Target, bacterial single-stranded DNA-binding protein: MANYNKVILVGNLTRDPQLSYLPSQMAVVEFGMAINRTWKGADGQKREEVCFVDVRAYGKPAETINHYMAKGQQILVEGRLSFQQWQAQDGSKRSKHIVVVENFQFMGGPAANREAEPGATARPPIRTRGPQQGPAGGQEYPADNVPAPEEDVPQIGPEDDIPF

Starting binder: GYYYNLYDRRDREEMYRDIRKMQEIIRELMRRKGISPSREEVREFMRRGEELLRQGNPYQAMDVYFQLYEYVKRQ

Backbone model:
């Protein structure tokens, strides 16, 4: 065992999955996860901590996640930590860590049945504020291909609290 | 909750095939843009992708080739 890289997360989607297709026609989905931790502090007060992470899946997993998941729903993800690097248009070097999915499990609940509700068809594909988080390819405004993630700030519940 | 394990031998074989398609698309794009395969960044992406394929990690390898495609496209 010269090396080992494994990530296991249970958390909630911070936004609707963003599906796109590579030039090879391989499906790609991107979404954020919020992983909450709660405990009781020494003063008896309930404490909370949130970890945000970007997640990407390819192929059949990507299509299945996009079909069944929406913002707020809980998912178990097994994958690997992947270091992403790129150069922004201003020439600066950017980087972030994401999780690339190998397996997943839907954790269920009332939101798991949203596929049958009219809201699912009326829910517009929410464009991210920038093309940085948009799906590869497609008719997404203003993205023309794969998002180059801007690494300045972790993708913290952006669809919940941040005006994008 | 639902447990849904999509790991399937057929899906993995499709991923390998699509990786080969992606590699060819990248190669053609580099040729059209005049980008040398010997460029340091390209060699590093290719090395990382090939290592992941040898380790049996095609989903992770596809992510590396996706990054390479994005790099080449922006050149």
């Amino acid at each position: 065992m010269a090396n080992y890289n494994k990530v296991i997360l249970v958390g909630n989607l911070t936004r609707d999955p963003q599906l796109s297709y590579l030039p090879s026609q391989m499906a790609v989905v991107e979404f954020g996860m919020a992983i909450n931790r709660t405990w009781k502090g020494a003063d008896g007060q309930k404490r909370e901590e949130v970890c945000f992470v970007d997640v990407r899946a390819y192929g059949k997993p990507a299509e299945t996640i996009n079909h069944y998941m929406a913002k707020g729903q809980q998912i178990l993800v097994e994958g690997r930590l992947s270091f992403q690097q790129w150069q922004a248009q201003d020439g600066s070097k950017r980087s972030k860590h994401i999780v690339v999915v190998e397996n997943f499990q839907f954790m269920g609940g009332p939101a798991a049945n949203r596929e049958a509700e009219p809201g699912a068809t009326a829910r517009p594909p929410i464009r991210t504020r920038g093309p940085q988080q948009g799906p590869a390819g497609g008719q997404e405004y203003p993205a023309d291909n794969v998002p180059a993630p801007e690494e300045d700030v972790p993708q913290i519940g952006p669809e919940d609290d941040i005006p994008f | 909750g639902y447990y849904y394990n999509l790991y399937d031998r057929r899906d993995r074989e499709e991923m390998y095939r699509d990786i080969r398609k992606m590699q060819e698309i990248i190669r053609e794009l580099m040729r059209r843009k005049g980008i040398s395969p010997s460029r340091e960044e390209v060699r590093e992406f290719m090395r990382r992708g090939e290592e992941l394929l040898r380790q049996g990690n095609p989903y992770q390898a596809m992510d590396v080739y996706f990054q390479l495609y994005e790099y080449v496209k922006r050149q």

All structures and outcomes are computed, not measured, with each effect resting on a structure prediction model's interface score.

## Candidate 1

Binder Gln67 rests on target Gln84 and Tyr69 on target Pro23, while Tyr2 and Leu6 only graze the target. What do Tyr2→Leu, Leu6→Tyr, Gln67→Arg and Tyr69→Arg do?

Prediction: The candidate greatly underperforms in silico and cannot be placed reliably. Two new arginines may be unwelcome around target Arg56.

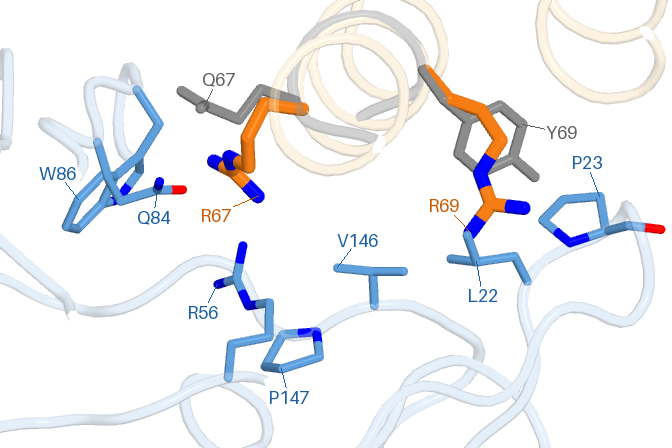
Gln67→Arg and Tyr69→Arg, with old side chains gray, new ones orange, and target residues including Pro23, Arg56 and Gln84 blue. Dashes in these pictures mark polar contacts in a single prediction; some don't hold up in repeat predictions, and the text doesn't count them.

## Candidate 2

Binder Met15, Asp18 and Tyr59 together cover target Met26, Tyr58 and Pro61. How do Met15→Glu, Asp18→Asn and Tyr59→Glu fare?

Prediction: The modelled interface deteriorates sharply, leaving no dependable pose. Burying two carboxylates on this largely nonpolar patch is probably costly.

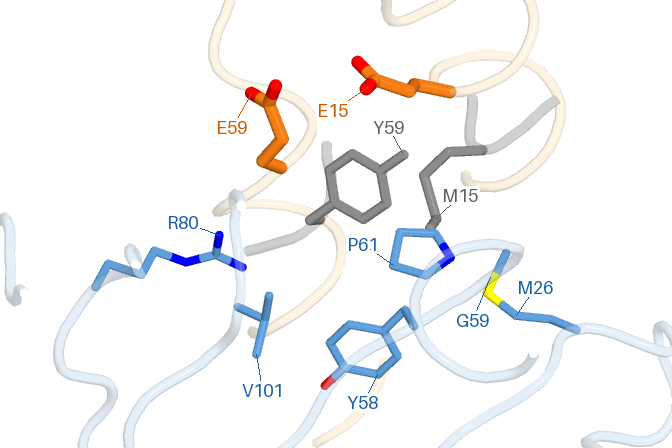
Tyr59→Glu and Met15→Glu with target Met26, Tyr58 and Pro61.

## Candidate 3

Binder Asp63 salt-bridges target Arg56 and hydrogen-bonds target Tyr58, Ser82 and Gln84. Binder Phe66 covers target Leu22, Arg56 and Tyr58, while Glu40 has no steady partner. What follows Glu40→Pro, Asp63→Ser and Phe66→Asp?

Prediction: Predicted affinity increases, and this becomes the working design. In a shifted pose, Ser63 lies against target Tyr58 and Val100, Asp66 hydrogen-bonds that tyrosine, and binder Asn57 bonds to target Glu102. The acid may fit better at 66 than at 63, though no replacement is isolated.

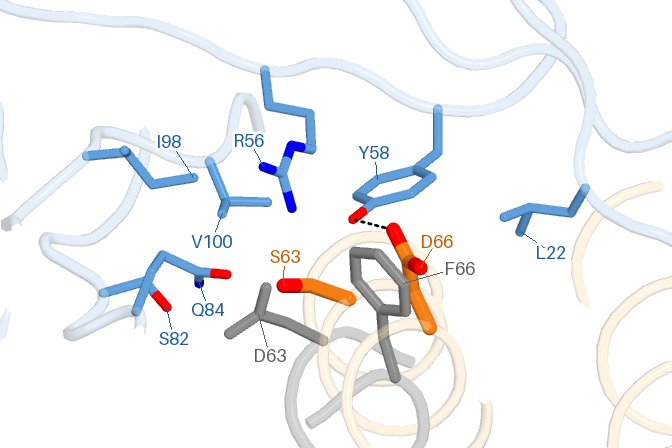
Asp63→Ser and Phe66→Asp with target Leu22, Arg56 and Tyr58.

## Candidate 4

Binder Tyr3 and, faintly, Tyr4 touch target Asn103, Gln67 meets target Gln84, and Arg27 is unengaged. What comes of Tyr3→Leu, Tyr4→Arg, Arg27→Met and Gln67→Met?

Prediction: The score hardly moves, and the working design stays. Leu3 reaches target Phe106 and Met67 keeps the Gln84 contact, perhaps an even exchange of packing.

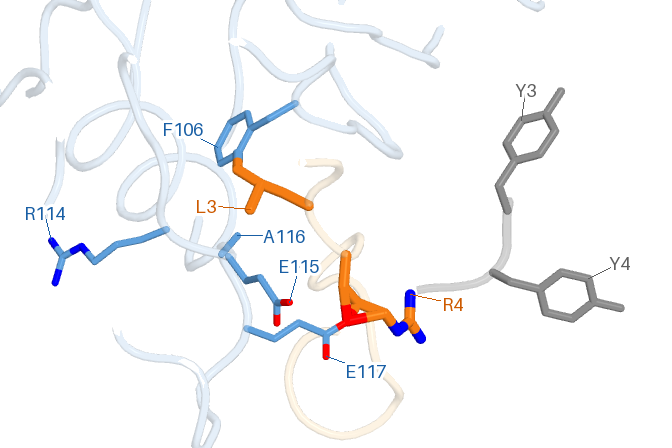
Tyr3→Leu and Tyr4→Arg with target Phe106 and Glu115.

## Candidate 5

Binder Met62 nestles among target Leu22, Met26 and Tyr58; binder Arg48 and Arg54 lack steady contacts. Do Arg48→Asn, Arg54→Ala and Met62→Trp help or hurt?

Prediction: They are expected to hurt badly, and no convincing complex emerges. Tryptophan may be too bulky for the space flexible methionine fills.

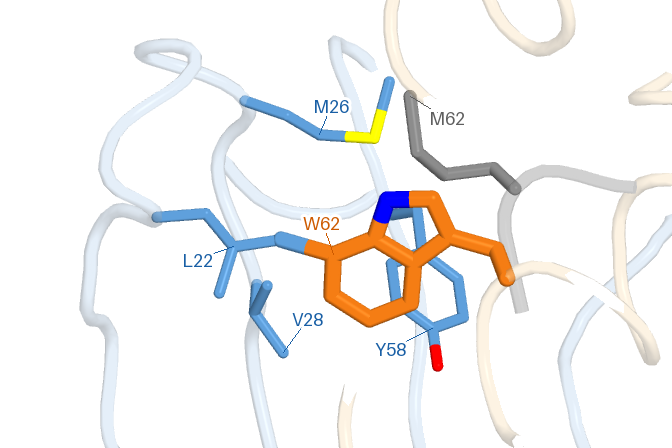
Met62→Trp with target Leu22, Met26 and Tyr58.

## Candidate 6

Binder Asp11 touches target Lys60, Lys21 meets target Ser24, and Asp66 hydrogen-bonds target Tyr58. What happens with Asp11→Ile, Lys21→Tyr and Asp66→Thr?

Prediction: Predicted affinity decreases steeply, and the binder's placement becomes uncertain. Removing acids near target Lys60 and Arg56 plausibly weakens charge complementarity.

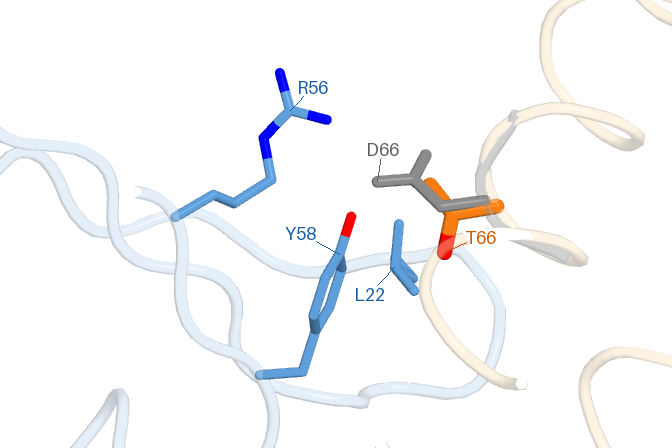
Asp66→Thr with target Leu22, Arg56 and Tyr58.

## Candidate 7

Binder Asn57 hydrogen-bonds target Glu102, whereas Leu6 and Glu41 have no lasting target partners. How do Leu6→Phe, Glu41→Met and Asn57→Ala compare?

Prediction: Superior by the score, this becomes the working design. Phe6 settles on target Asn103, Met41 brushes target Gln85, and Ala57 gives up the bond. Binder Arg48 and Gln67 now hydrogen-bond the target's Phe83 backbone, and Ser63 bonds to target Gln84, so the benefit may come from repositioning.

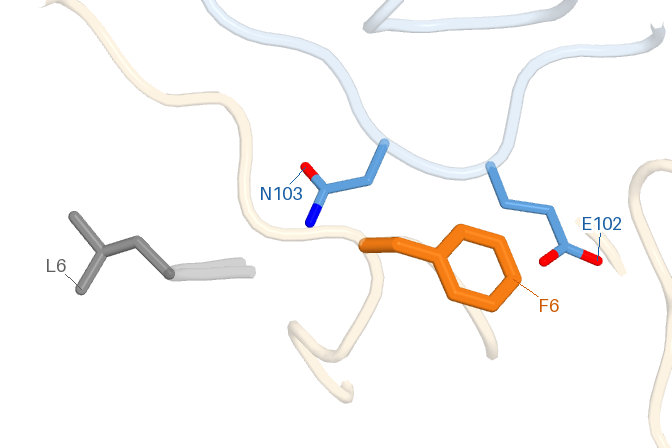
Leu6→Phe with target Glu102 and Asn103.

## Candidate 8

Binder Lys21 meets target Ser24, while Phe45 and, lightly, Met41 touch target Gln85. What results from Lys21→Tyr, Met41→Gln and Phe45→Leu?

Prediction: The candidate is far inferior by the score. Tyr21 retains its neighbour, but Gln41 and Leu45 disengage, suggesting that the second helix's packing matters.

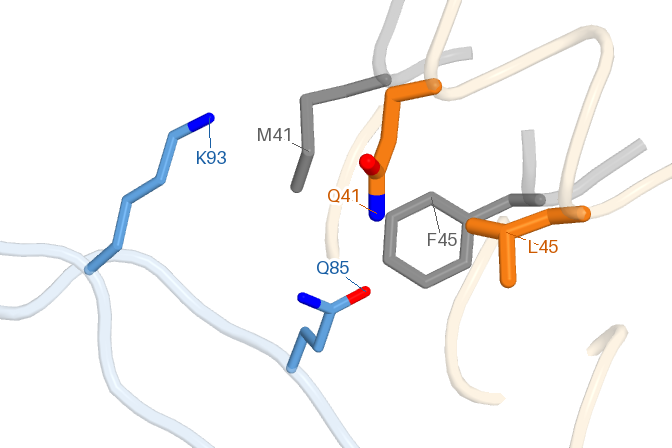
Met41→Gln and Phe45→Leu with target Gln85 and Lys93.

## Candidate 9

Binder Arg48 bonds to the target's Phe83 backbone, Glu70 leans on target Pro135, and Tyr4 is unengaged. Where do Tyr4→Val, Arg48→Val and Glu70→Thr lead?

Prediction: The modelled interface deteriorates. Val4 finds target Phe106, but binder positions 48, 67 and 74 lose hydrogen bonds to the target backbone, which together probably outweigh that gain.

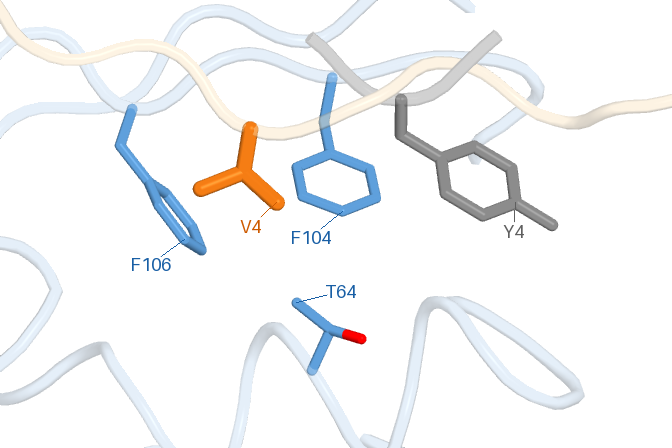
Tyr4→Val with target Thr64, Phe104 and Phe106.

## Candidate 10

Binder Gln60 hydrogen-bonds target Glu102 and the Val100 backbone, and Met62 contacts target Leu22 and Tyr58. Binder Tyr2 and Tyr4 contact little. What do Tyr2→Phe, Tyr4→Val, Gln60→Arg and Met62→Ile bring?

Prediction: A large decrease in predicted affinity follows. Ile62 still packs, and Arg60 salt-bridges target Glu102 but approaches target Arg80. Repulsion may contribute to a shift that costs hydrogen bonds from binder Arg48, Ser63 and Gln67.

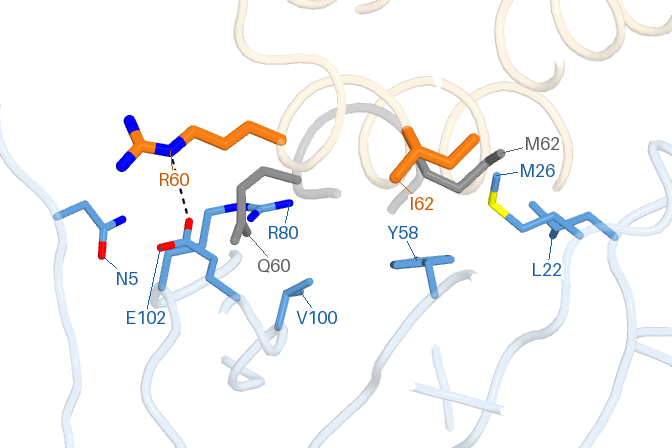
Gln60→Arg and Met62→Ile with target Tyr58, Arg80 and Glu102.

## Candidate 11

Binder Arg48, Gln60 and Ser63 hydrogen-bond the target strands carrying Phe83, Gln84, Val100 and Glu102, while Met41 grazes target Gln85. What about Met41→Glu, Arg48→Gln, Gln60→Leu and Ser63→Asn?

Prediction: In silico, this set underperforms severely. Asn63 bonds to target Tyr58 and Ser82, but Leu60 only packs, Glu41 and Gln48 disengage, and binder Asp66 loses a salt bridge to target Arg56. The disrupted polar network is a likely cause.

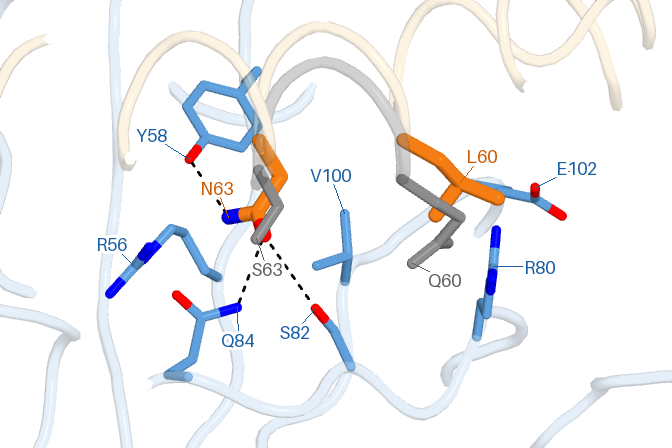
Ser63→Asn and Gln60→Leu with target Tyr58, Ser82 and Val100.

## Candidate 12

Binder Gln67 bonds to the target backbone at Phe83 and Gln85, Tyr2 skims target Gln105 and Phe106, and binder Gly1 and Glu24 are unengaged. How do Gly1→Ser, Tyr2→Ser, Glu24→Arg and Gln67→Asp fare?

Prediction: The modelled interface improves, and all four enter the working design. Asp67 salt-bridges target Arg56 and hydrogen-bonds target Gln84, while binder Phe6 and Tyr7 gain packing. Another acid beside Arg56 plausibly helps, though its share cannot be separated.

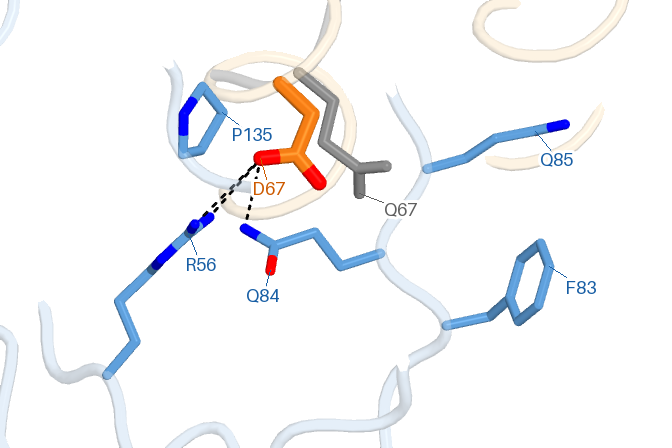
Gln67→Asp with target Arg56, Phe83 and Gln84.

## Candidate 13

Binder Asp8, Glu28 and Met46 make no persistent target contact. What follows Asp8→Thr, Glu28→Arg and Met46→Leu?

Prediction: Predicted affinity is about level, so none is kept. Only Arg28 brushes the target, at Gly157 and Glu159, suggesting these positions are peripheral.

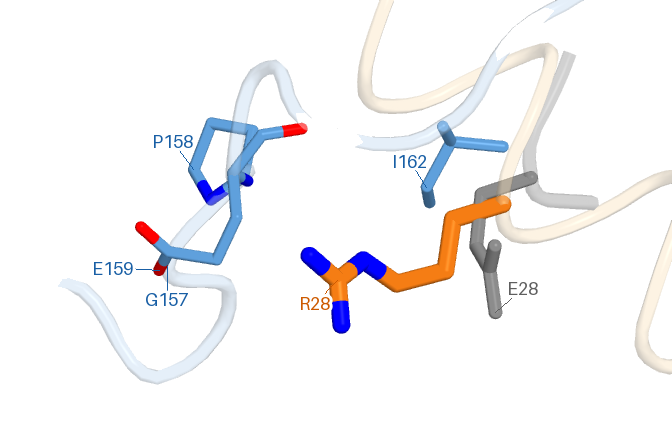
Glu28→Arg with target Gly157 and Glu159.

## Candidate 14

Binder Arg48 hydrogen-bonds target Gln85 and the Phe83 backbone; binder Arg9 and Met46 lack steady partners. What happens with Arg9→Pro, Met46→Leu and Arg48→Gln?

Prediction: The candidate roughly ties with the working design, which stays. Gln48 merely grazes both target residues, so the arginine's bonds appear dispensable here.

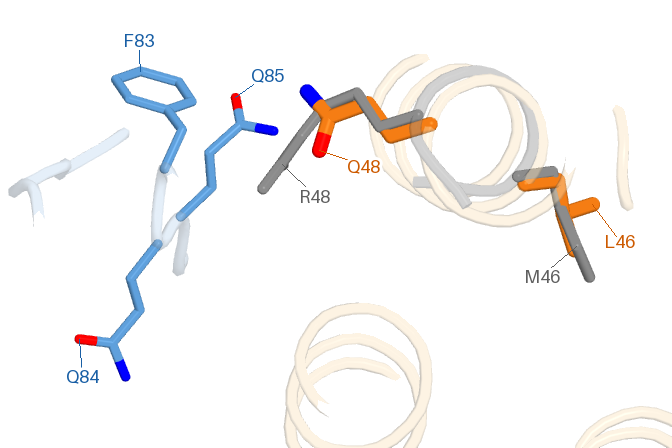
Arg48→Gln and Met46→Leu with target Phe83, Gln84 and Gln85.

## Candidate 15

Binder Phe6 covers target Pro61, Thr64 and Phe104, Tyr7 meets target Glu102 and Asn103, Ser63 bonds to target Arg56, and Ser2 skims target Phe106. Do Ser2→Asn, Phe6→Val, Tyr7→Asn and Ser63→Asn help or hurt?

Prediction: Together they are expected to hurt. Val6 gains backbone hydrogen bonds but leaves target Thr64 and Phe104, Asn7 disengages, and Asn63 switches its bonding to target Tyr58 and Ser82. Lost aromatic packing or the lost Arg56 bond could be responsible.

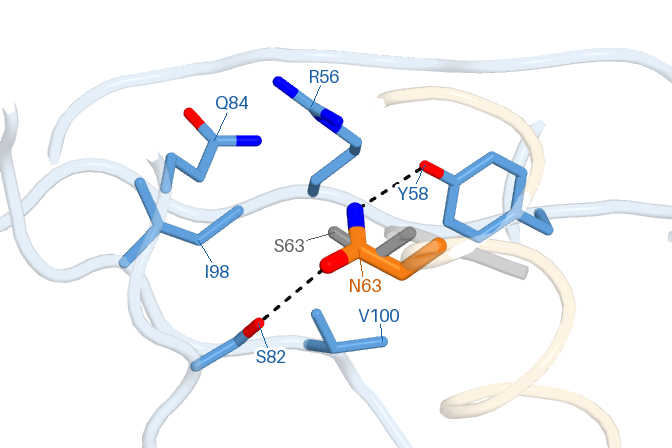
Ser63→Asn with target Arg56, Tyr58 and Ser82.

## Candidate 16

Binder Tyr3 rests on target Gln105, Phe6 on target Pro61, Thr64 and Phe104, and binder Arg74 is unengaged. What comes of Tyr3→Leu, Phe6→Trp and Arg74→Lys?

Prediction: Little changes by the score, and nothing is carried forward. Leu3 makes only light contact, but Trp6 still covers target Pro61 and Phe104, which seem to accept either aromatic side chain.

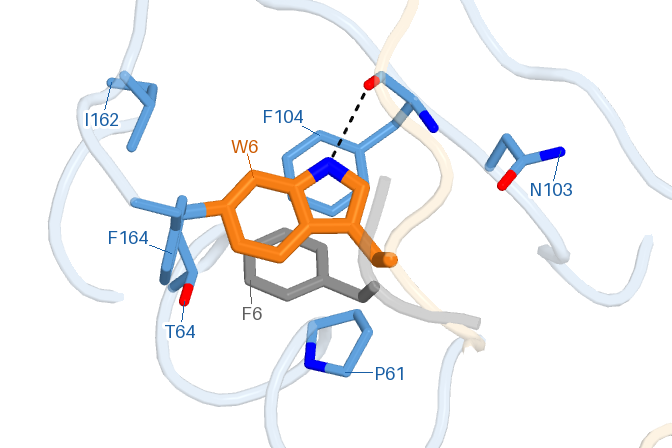
Phe6→Trp with target Pro61, Asn103 and Phe104.

## Candidate 17

Binder Glu44 lightly touches target Gln85, Tyr59 skims target Tyr58 and Val100 through Glu102, and Glu70 grazes target Arg129. Where do Glu44→Leu, Tyr59→Ser and Glu70→His lead?

Prediction: The modelled interface deteriorates greatly. His70 hydrogen-bonds target Arg129 and the Pro135 backbone, while binder Met41, Phe45 and Arg48 lose packing. Those losses may matter, since the replaced residues' own contacts do not explain the drop.

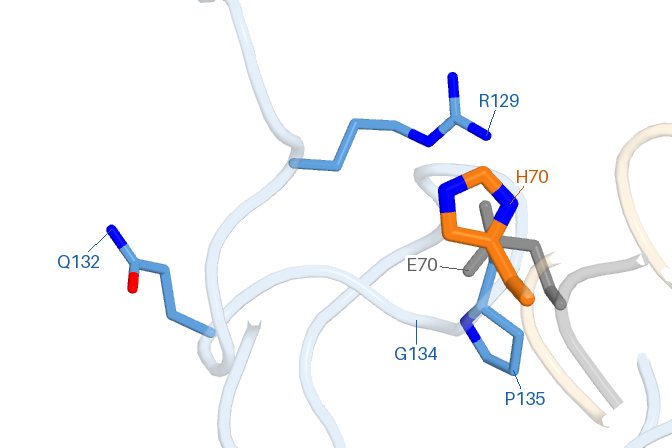
Glu70→His with target Arg129 and Pro135.

## What this target wants

The overall best, far superior to the start by the score and confidently modelled, is candidate 12: SSYYNFYDRRDREEMYRDIRKMQRIIRELMRRKGISPSRPMVREFMRRGEELLRQGAPYQAMSVYDDLYEYVKRQ

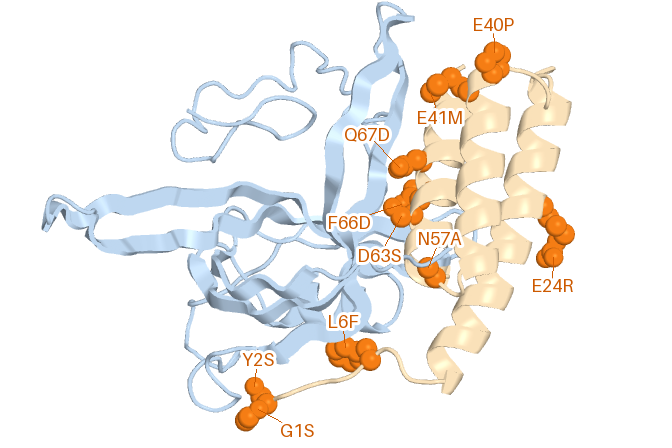
The final complex, with the target pale blue, the binder pale orange, and side chains that differ from the start as orange spheres.

Because replacements come in groups, these preferences are inferences. The predictions favor acids at binder positions 66 and 67 facing target Arg56, a small serine at 63, and glutamine at 60 bonding to the target's Val100 backbone.

Around that polar centre they favor nonpolar packing: methionines at binder 15, 22 and 62 on the patch formed by target Leu22, Met26 and Tyr58, an aromatic at 6 against target Pro61 and Phe104, and binder Met41 and Phe45 along target Gln85, Trp86 and Lys93.

They disfavor combinations that put arginine at binder 60 or 67, glutamate at 15 and 59, tryptophan at 62 or asparagine at 63, or that remove the acid at 66.